# Fitting an antibody to a (2Fe-2S)-binding protein

This site on a (2Fe-2S)-binding protein poses a mixed chemical problem. Acidic side chains on its strands lie beside loops of alanine, leucine, proline and histidine, so a binder must cover nonpolar surface while compensating the polar groups it takes out of water.

Target: MNAVIQINSADAREYVRGDDGWFAIGSLDEVFGARACRGIDIEGVKIGLFRVDDEIHALDDICTHGAALLSDGEFEGHEVECPLHAGLVDVRTGRALAAPVSRDTRHHETRVEADVLFVRVQP

Starting antibody Fv: VH: QVQLVQSGAEVKKPGASVKVSCKASGYTFTRFFIHWVRQAPGQGLEWMGRILPYRGKAKYAPRLQDRVTMTRDTSTSTVYMELSSLRSEDTAVYYCARPDDDGNSFKYWGQGTTVTVSS VL: DVVMTQSPLSLPVTLGQPASISCKSSQSLLSRYDHTGLNWFQQRPGQSPRRLIYEVSNRSSGVPDRFSGSGSGTDFTLKISRVEAEDVGVYYCMQLYQYPYTFGQGTRLEIK

Backbone model:
């Protein structure tokens, strides 16, 4: 498969790292609006954000099989399909559920305080 | 070796239902989509839908969605396609197919199941 | 639905000569990730379809190099550089850009 030119779906905001290593992303309404998922870029790391009921989960947004953004894929419940070949990922853990995705996706820590989403990017 | 082995030919009357099976072997059954494609005599190919055996989630062609149901049985590594309210134009060979390991669809095909709908 | 139109629908060819089959889509098949969801299949008489080409130009394993695919956007071509007797059958293009997936009408290749 040839390399895929990535379309960056994250907004152009530059997020600032707090002293504790957490990035403040924004209020839940600013981040998601009516959407269940979206992409952001934190210091060059493309992050997919996924809302599952009252939980927010963060994964690397680049699909581990091919260079596509998971946040652009079909998302239902806690499962997102990579838009390129429909590989399936559990957004709560990053686990690979269906081929061609075979490697787990890196999961990042999230927390919500006073309606503001924070992300801590894993190394 | 990936294999998809389908159930035998069926003859049905209009208004009946048919359930075609596709038994998979040689790979991790739950991790690969199975598509269904049919071909009427002397005609081209029509995609009917797909199922992911992991949770049984399916998508159907809109033209058939009111009459087609796809299911699976993970204990036997088998997917099923059921078509209800059969009509004479449903006479066709029905195929199951699986993508390759890179997700490029329709690499592996079942042998086909002939369904004949006649009064 | 994306309509796939093949031409010609009937293609008599002399053994050893080249053959070319056109497939046109009613809309572009190019994704935002620069992948193009266009496959080619061969169906020999009495057999299941066989994938020849995926994503416009990639030959499936075991497919002879006399088969090649090309094209972009809405216009695609399957070429057979030298037709052999075993190439008799019906050839289909298929879009996998969006649901429902759809096939061309088929091109029947015969040796004349």
């Amino acid at each position: 498969m040839n390399a895929v030119i990535q379309i960056n779906s994250a907004d152009a905001r530059e997020y600032v790292r707090g002293d504790d290593g957490w990035f403040a992303i924004g209020s839940l309404d600013e981040v998601f609006g009516a959407r269940a998922c979206r992409g952001i870029d934190i210091e060059g790391v493309k992050i997919g954000l996924f809302r599952v009921d009252d939980e927010i989960h963060a994964l690397d947004d680049i699909c581990t099989h091919g260079a596509a953004l998971l946040s652009d894929g079909e998302f239902e419940g806690h499962e997102v399909e990579c838009p390129l070949h429909a590989g399936l990922v559990d957004v709560r853990t990053g686990r690979a559920l269906a081929a061609p995705v075979s490697r787990d996706t890196r999961h990042h820590e999230t927390r919500v305080e006073a309606d503001v989403l924070f992300v801590r990017v894993q190394p | 070796q990936v294999q998809l082995v389908q159930s035998g030919a069926e003859v049905k009357k209009p208004g009946a239902s048919v359930k075609v099976s596709c038994k998979a072997s040689g790979y991790t059954f739950t991790r690969f989509f199975i598509h269904w494609v049919r071909q009427a005599p002397g005609q081209g190919l029509e995609w009917m839908g797909r199922i992911l055996p992991y949770r049984g989630k399916a998508k159907y062609a809109p033209r058939l969605q009111d009459r087609v149901t796809m299911t699976r049985d993970t204990s036997t590594s088998t997917v099923y396609m059921e078509l209800s309210s059969l009509r004479s134009e449903d006479t066709a060979v029905y195929y199951c197919a699986r993508p390759d390991d890179d997700g490029n669809s329709f690499k592996y095909w079942g042998q086909g199941t002939t369904v004949t709908v006649s009064s | 639905d994306v309509v796939m139109t093949q031409s010609p629908l009937s293609l008599p060819v002399t053994l050893g000569q080249p053959a070319s089959i056109s497939c046109k889509s009613s809309q572009s098949l190019l994704s935002r990730y620069d992948h193009t969801g266009l496959n080619w299949f061969q169906q020999r008489p009495g057999q299941s379809p066989r994938r020849l080409i995926y994503e416009v130009s990639n030959r499936s394993s075991g497919v002879p190099d006399r088969f090649s695919g090309s094209g972009s956007g809405t216009d695609f071509t399957l070429k057979i550089s030298r037709v052999e007797a075993e190439d008799v059958g019906v050839y289909y293009c298929m879009q996998l850009y969006q649901y429902p997936y759809t096939f061309g009408q088929g091109t029947r290749l015969e040796i004349k």

All structures and outcomes here are computed, not measured. Numbering is sequential along each chain. Binder residues carry the prefix VH or VL, and unprefixed residues belong to the target.

## CDR-H3 and CDR-L1

What does VH D102M do in CDR-H3?

Prediction: The effect is negative. The aspartate has a backbone hydrogen bond with the target's His65. The methionine cannot be placed reliably, leaving the cause unclear.

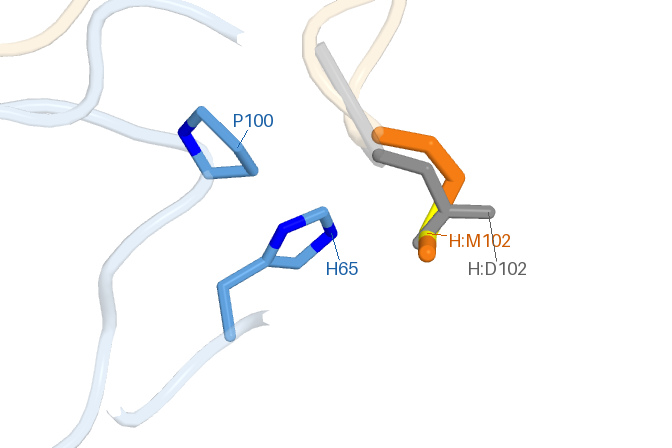
VH D102M, with the old side chain gray, the new one orange, and target residues His65 and Pro100 blue. Here and below, any dashes link polar atoms that lie close in one sampled model; the text counts only contacts that most of the models share.

How does VH G103T + VL R32K, spanning both loops, fare?

Prediction: Predicted affinity increases greatly, and this candidate becomes the working design. VH Thr103 rests against His85, which glycine only grazes, while VL Lys32 preserves the salt bridge to Asp72. VH Asn104 switches from hydrogen bonding to packing with His85, and VH Phe33 shifts from Ala86 to Ala98. Covering His85 may help, but neither replacement is tested alone.

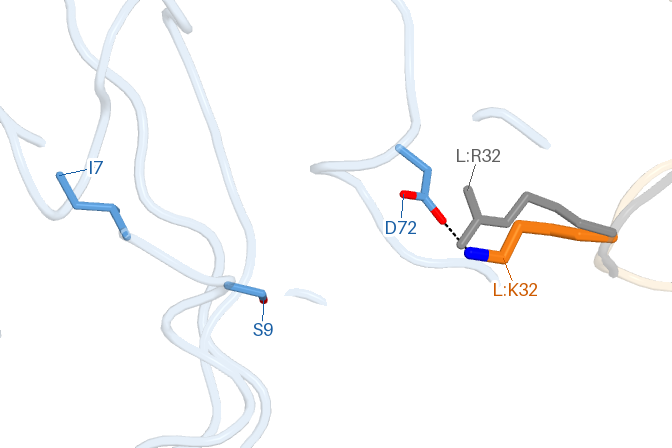
VL R32K with the target's Ile7, Ser9 and Asp72.

## CDR-H1

What follows from VH F33K?

Prediction: The effect is strongly negative. Lysine gains a salt bridge to Glu81 and a hydrogen bond to the Ala86 backbone, but both this position and VH Leu52 lose their packing against Ala98. The polar gains apparently cannot replace the ring's nonpolar fit.

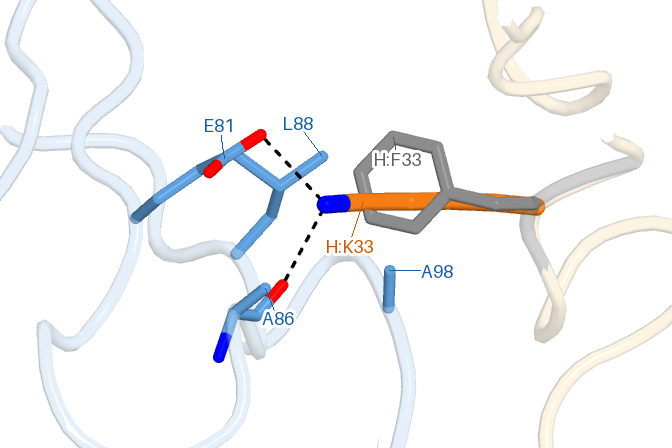
VH F33K among target residues Glu81, Ala86, Leu88 and Ala98.

How does the neighbouring VH F32S compare with the working design?

Prediction: Modelled affinity decreases. Phenylalanine lies against Ala99, whereas serine finds no lasting partner, probably because it is too short.

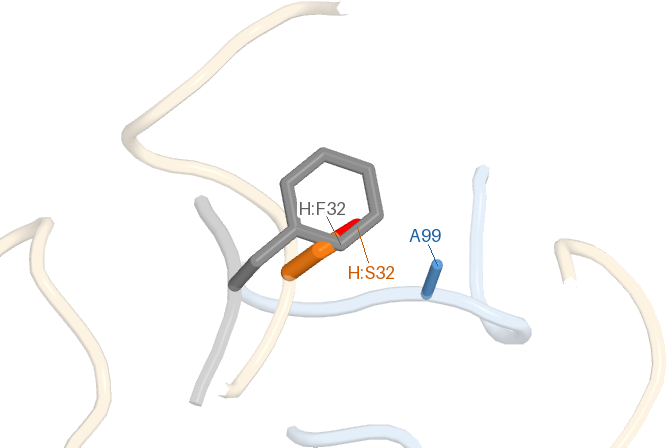
VH F32S beside the target's Ala99.

What happens with VH R31L?

Prediction: The effect is negative. Arginine donates hydrogen bonds to the backbone of Ala96, Leu97 and Val101. Leucine retains only the main-chain bond with Ala99, suggesting that this target loop prefers a long, positive side chain.

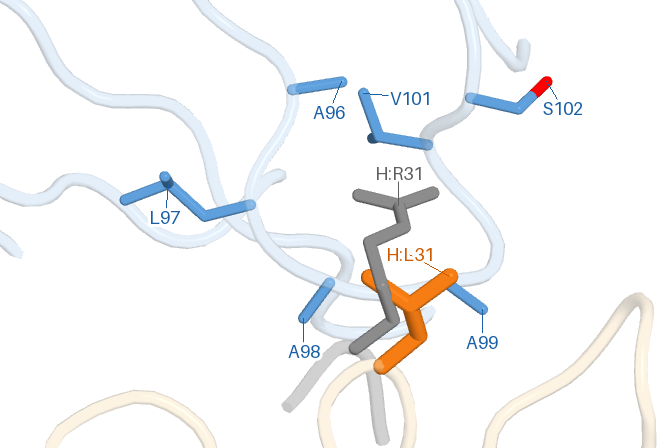
VH R31L with target residues Ala96, Leu97, Ala99 and Val101.

And a small polar residue there, VH R31S?

Prediction: Computed affinity decreases. Serine also keeps just the main-chain bond with Ala99, so polarity alone seems insufficient.

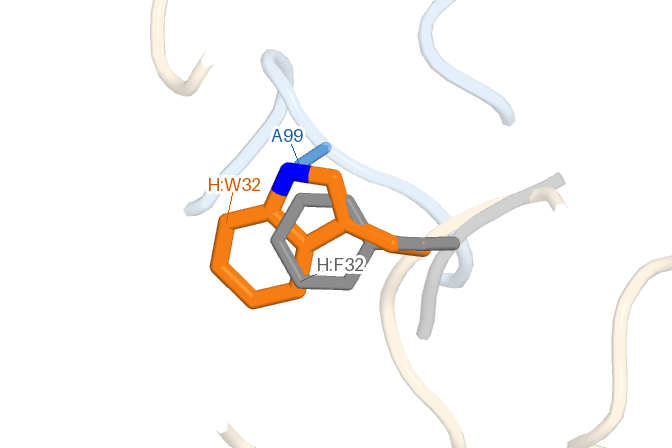
VH R31S near the target's Ala96, Leu97, Ala99 and Val101.

What does a larger ring, VH F32W, do?

Prediction: The effect is neutral, and the working design stands. Tryptophan covers Ala99 as phenylalanine does. That small methyl group may offer little more surface to bury.

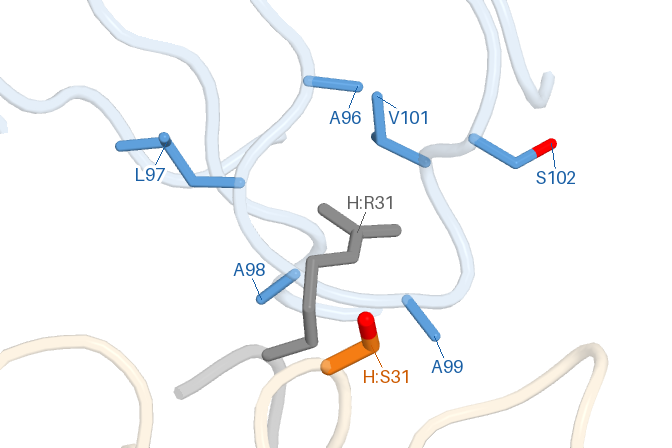
VH F32W alongside target residue Ala99.

## CDR-H2 and CDR-H3

How does VH R55H fare in CDR-H2?

Prediction: The effect is positive, and the replacement is carried forward. Arginine packs against His78 and Glu79 and forms a salt bridge with the latter. Histidine packs against Glu79 and hydrogen bonds to it, while VH Lys57 trades a bond to the Glu76 backbone for a Glu79 salt bridge. The compact ring may let two residues share one carboxylate.

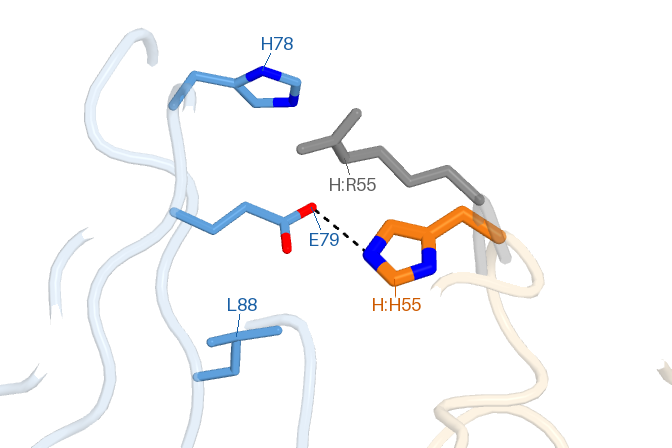
VH R55H with the target's His78, Glu79 and Leu88.

What comes of removing a CDR-H3 charge with VH D101A?

Prediction: Expected affinity is about the same, and aspartate stays. Either residue merely brushes Ala99 and Pro100. A new hydrogen bond from VH Tyr54 to Arg95 brings no evident benefit.

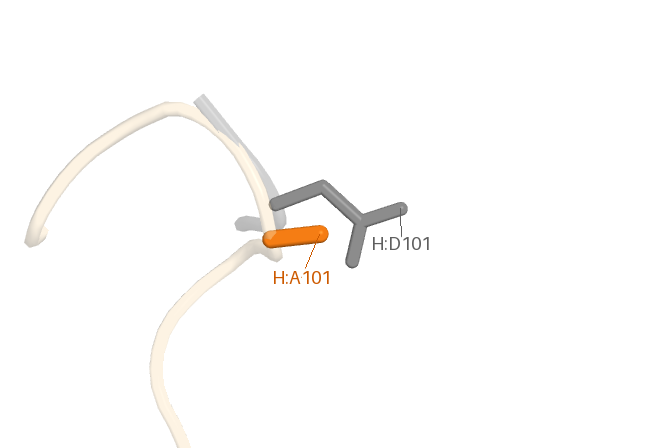
VH D101A, with no target residue near enough to draw.

What about a histidine in each loop, VH R50H + VH D102H?

Prediction: Together they decrease predicted affinity. VH His50 loses arginine's salt bridge to Glu81, and VH His102 loses the backbone bond with His65, leaving only glancing contacts. Either loss could be responsible.

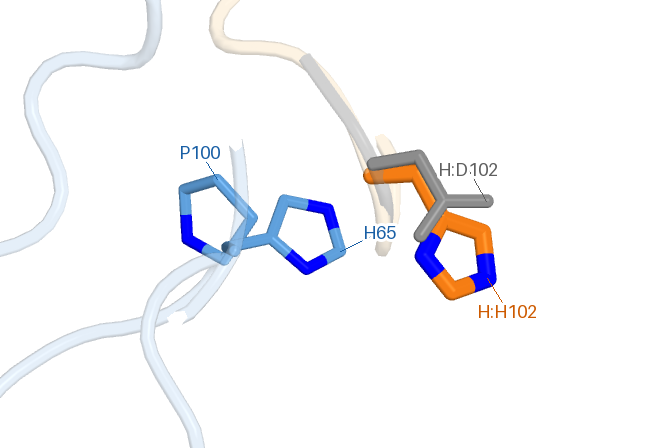
VH D102H near target residues His65 and Pro100.

## CDR-H1 and CDR-L1

How does VH R31K compare?

Prediction: The effect is neutral, so arginine remains. Lysine keeps only the main-chain bond with Ala99, just like leucine and serine, yet without their penalty. Positive charge or length may therefore matter more than arginine's side-chain hydrogen bonds.

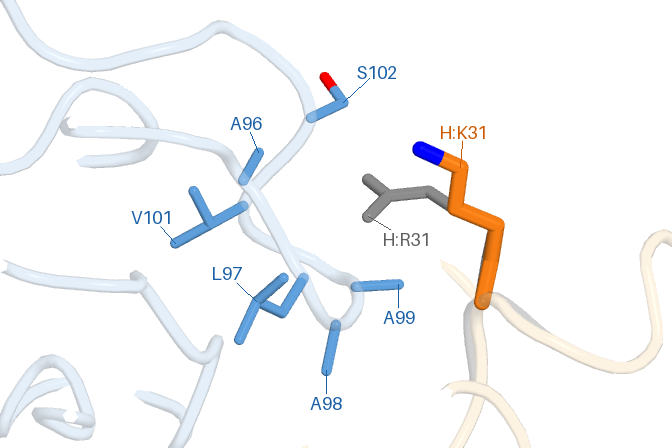
VH R31K beside the target's Ala96, Leu97, Ala99 and Val101.

What does VL S31N do in CDR-L1?

Prediction: Modelled affinity hardly moves, and serine stays. Serine skims Leu84, and asparagine skims Pro83 as well. The backbone bond between VH Asp102 and His65 disappears at no apparent cost, so that bond alone may count for little.

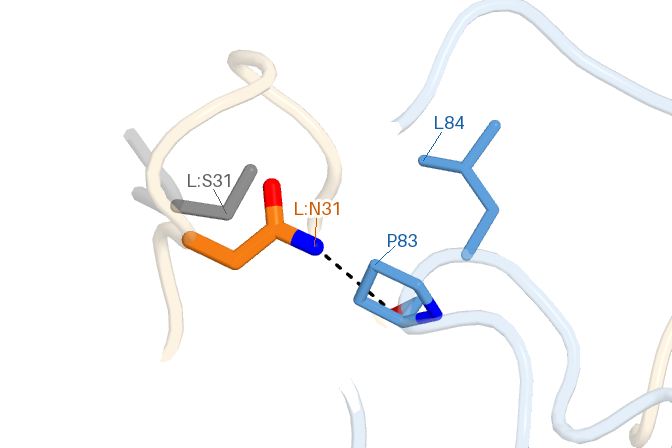
VL S31N with target residues Pro83 and Leu84.

## The acidic strands and their surroundings

What results from VH H55E + VL E55H, in CDR-H2 and CDR-L2?

Prediction: The combined effect is negative. VH Glu55 puts a negative charge beside Glu79 in place of a hydrogen bond, while VL His55 keeps glutamate's packing and hydrogen bond with His85. Repulsion is the likelier cause, though the pair does not isolate it.

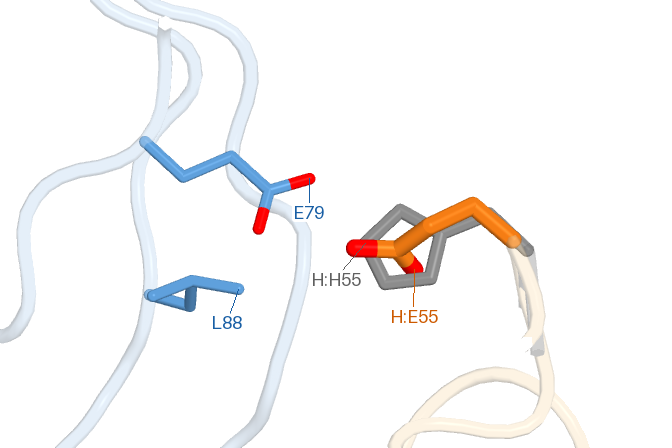
VH H55E near the target's Glu79 and Leu88.

How does VL Y99K fare in CDR-L3?

Prediction: Computed affinity increases, and lysine joins the working design. Tyrosine lies against Glu74 and Glu81 and hydrogen bonds to the latter. Lysine forms salt bridges with both, and VH Lys59 gains one with Glu74. A positive charge appears to suit these clustered carboxylates better than a neutral ring.

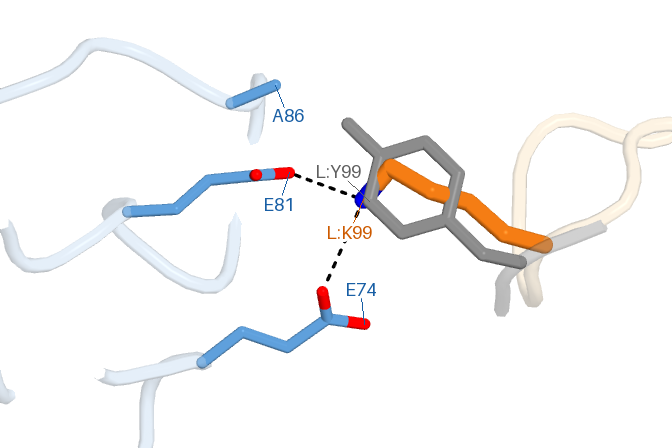
VL Y99K among target residues Glu74, Glu81 and Ala86.

What happens in CDR-H2 with VH H55P?

Prediction: Expected affinity decreases. Proline cannot donate histidine's hydrogen bond and scarcely reaches Glu79. VH Tyr54 also loses its packing against Leu97, perhaps because proline constrains the loop.

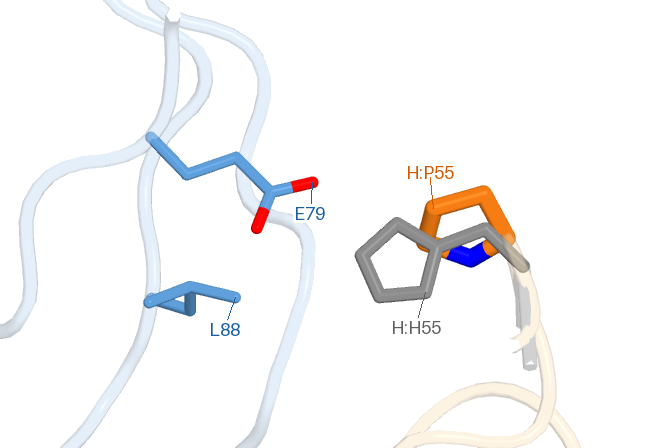
VH H55P with the target's Glu79 and Leu88.

What about VH L52F in the same loop?

Prediction: The effect is neutral, and leucine is retained. Phenylalanine adds Leu88 to the existing contacts with Leu97 and Ala98, but VH Lys57 loses its salt bridge to Glu79. The changes may cancel.

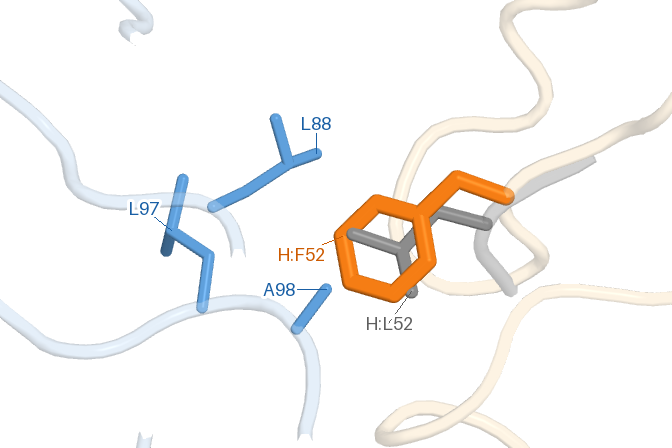
VH L52F beside target residues Leu88, Leu97 and Ala98.

How does VL Y33I in CDR-L1 compare?

Prediction: Predicted affinity is essentially unchanged, and tyrosine stays. Tyrosine packs against Ala68, Asp72 and Pro83, with hydrogen bonds to Asp72 and the Leu69 backbone. Isoleucine simply packs against Ala68 and Leu84, while VH Asp102 gains a backbone bond with His85. These contacts may offset the losses.

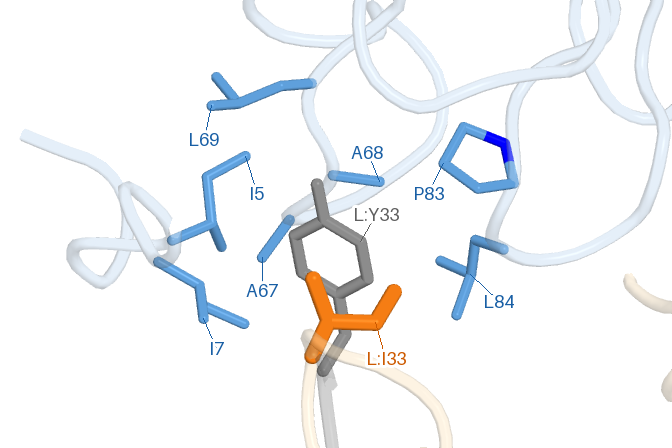
VL Y33I with target residues including Ala68, Leu69, Pro83 and Leu84.

## The whole interface

The best candidate carries VH R55H + VH G103T + VL R32K + VL Y99K. Its predicted affinity is far above that of the start, and its interface is modelled with confidence.

Final design: VH: QVQLVQSGAEVKKPGASVKVSCKASGYTFTRFFIHWVRQAPGQGLEWMGRILPYHGKAKYAPRLQDRVTMTRDTSTSTVYMELSSLRSEDTAVYYCARPDDDTNSFKYWGQGTTVTVSS VL: DVVMTQSPLSLPVTLGQPASISCKSSQSLLSKYDHTGLNWFQQRPGQSPRRLIYEVSNRSSGVPDRFSGSGSGTDFTLKISRVEAEDVGVYYCMQLYQKPYTFGQGTRLEIK

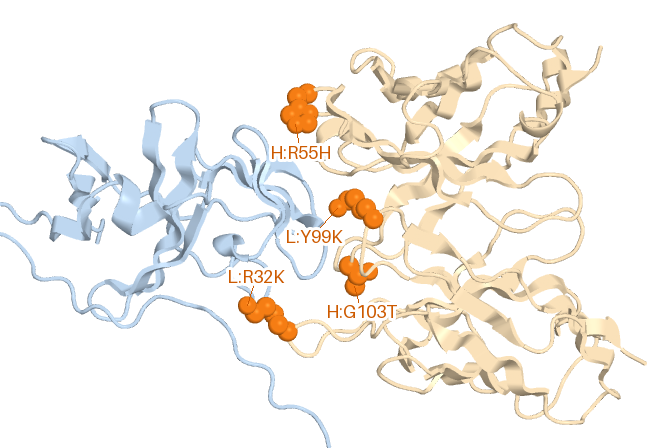
The final complex, with the target pale blue, the binder pale orange and side chains that differ from the start as orange spheres.

The predictions favor positive side chains facing the target's acids: VL Lys99 between Glu74 and Glu81, accompanied by VH Arg50, VH Lys57 and VH Lys59, with VL Lys32 at Asp72. Beside Glu79, they prefer a compact hydrogen-bonding partner, VH His55, to arginine.

Along the loop around Ala99, they favor arginine or lysine at VH 31, an aromatic ring at VH 32 and phenylalanine at VH 33. VH Thr103 against His85 is favored too, though only as tested together with VL Lys32. VH 52 and VL 33 tolerate the nonpolar alternatives tried.

The predictions argue against leucine or serine at VH 31, giving up the rings at VH 32 and VH 33 for polar residues, and methionine at VH 102. At VH 55, they disfavor proline and probably a negative charge.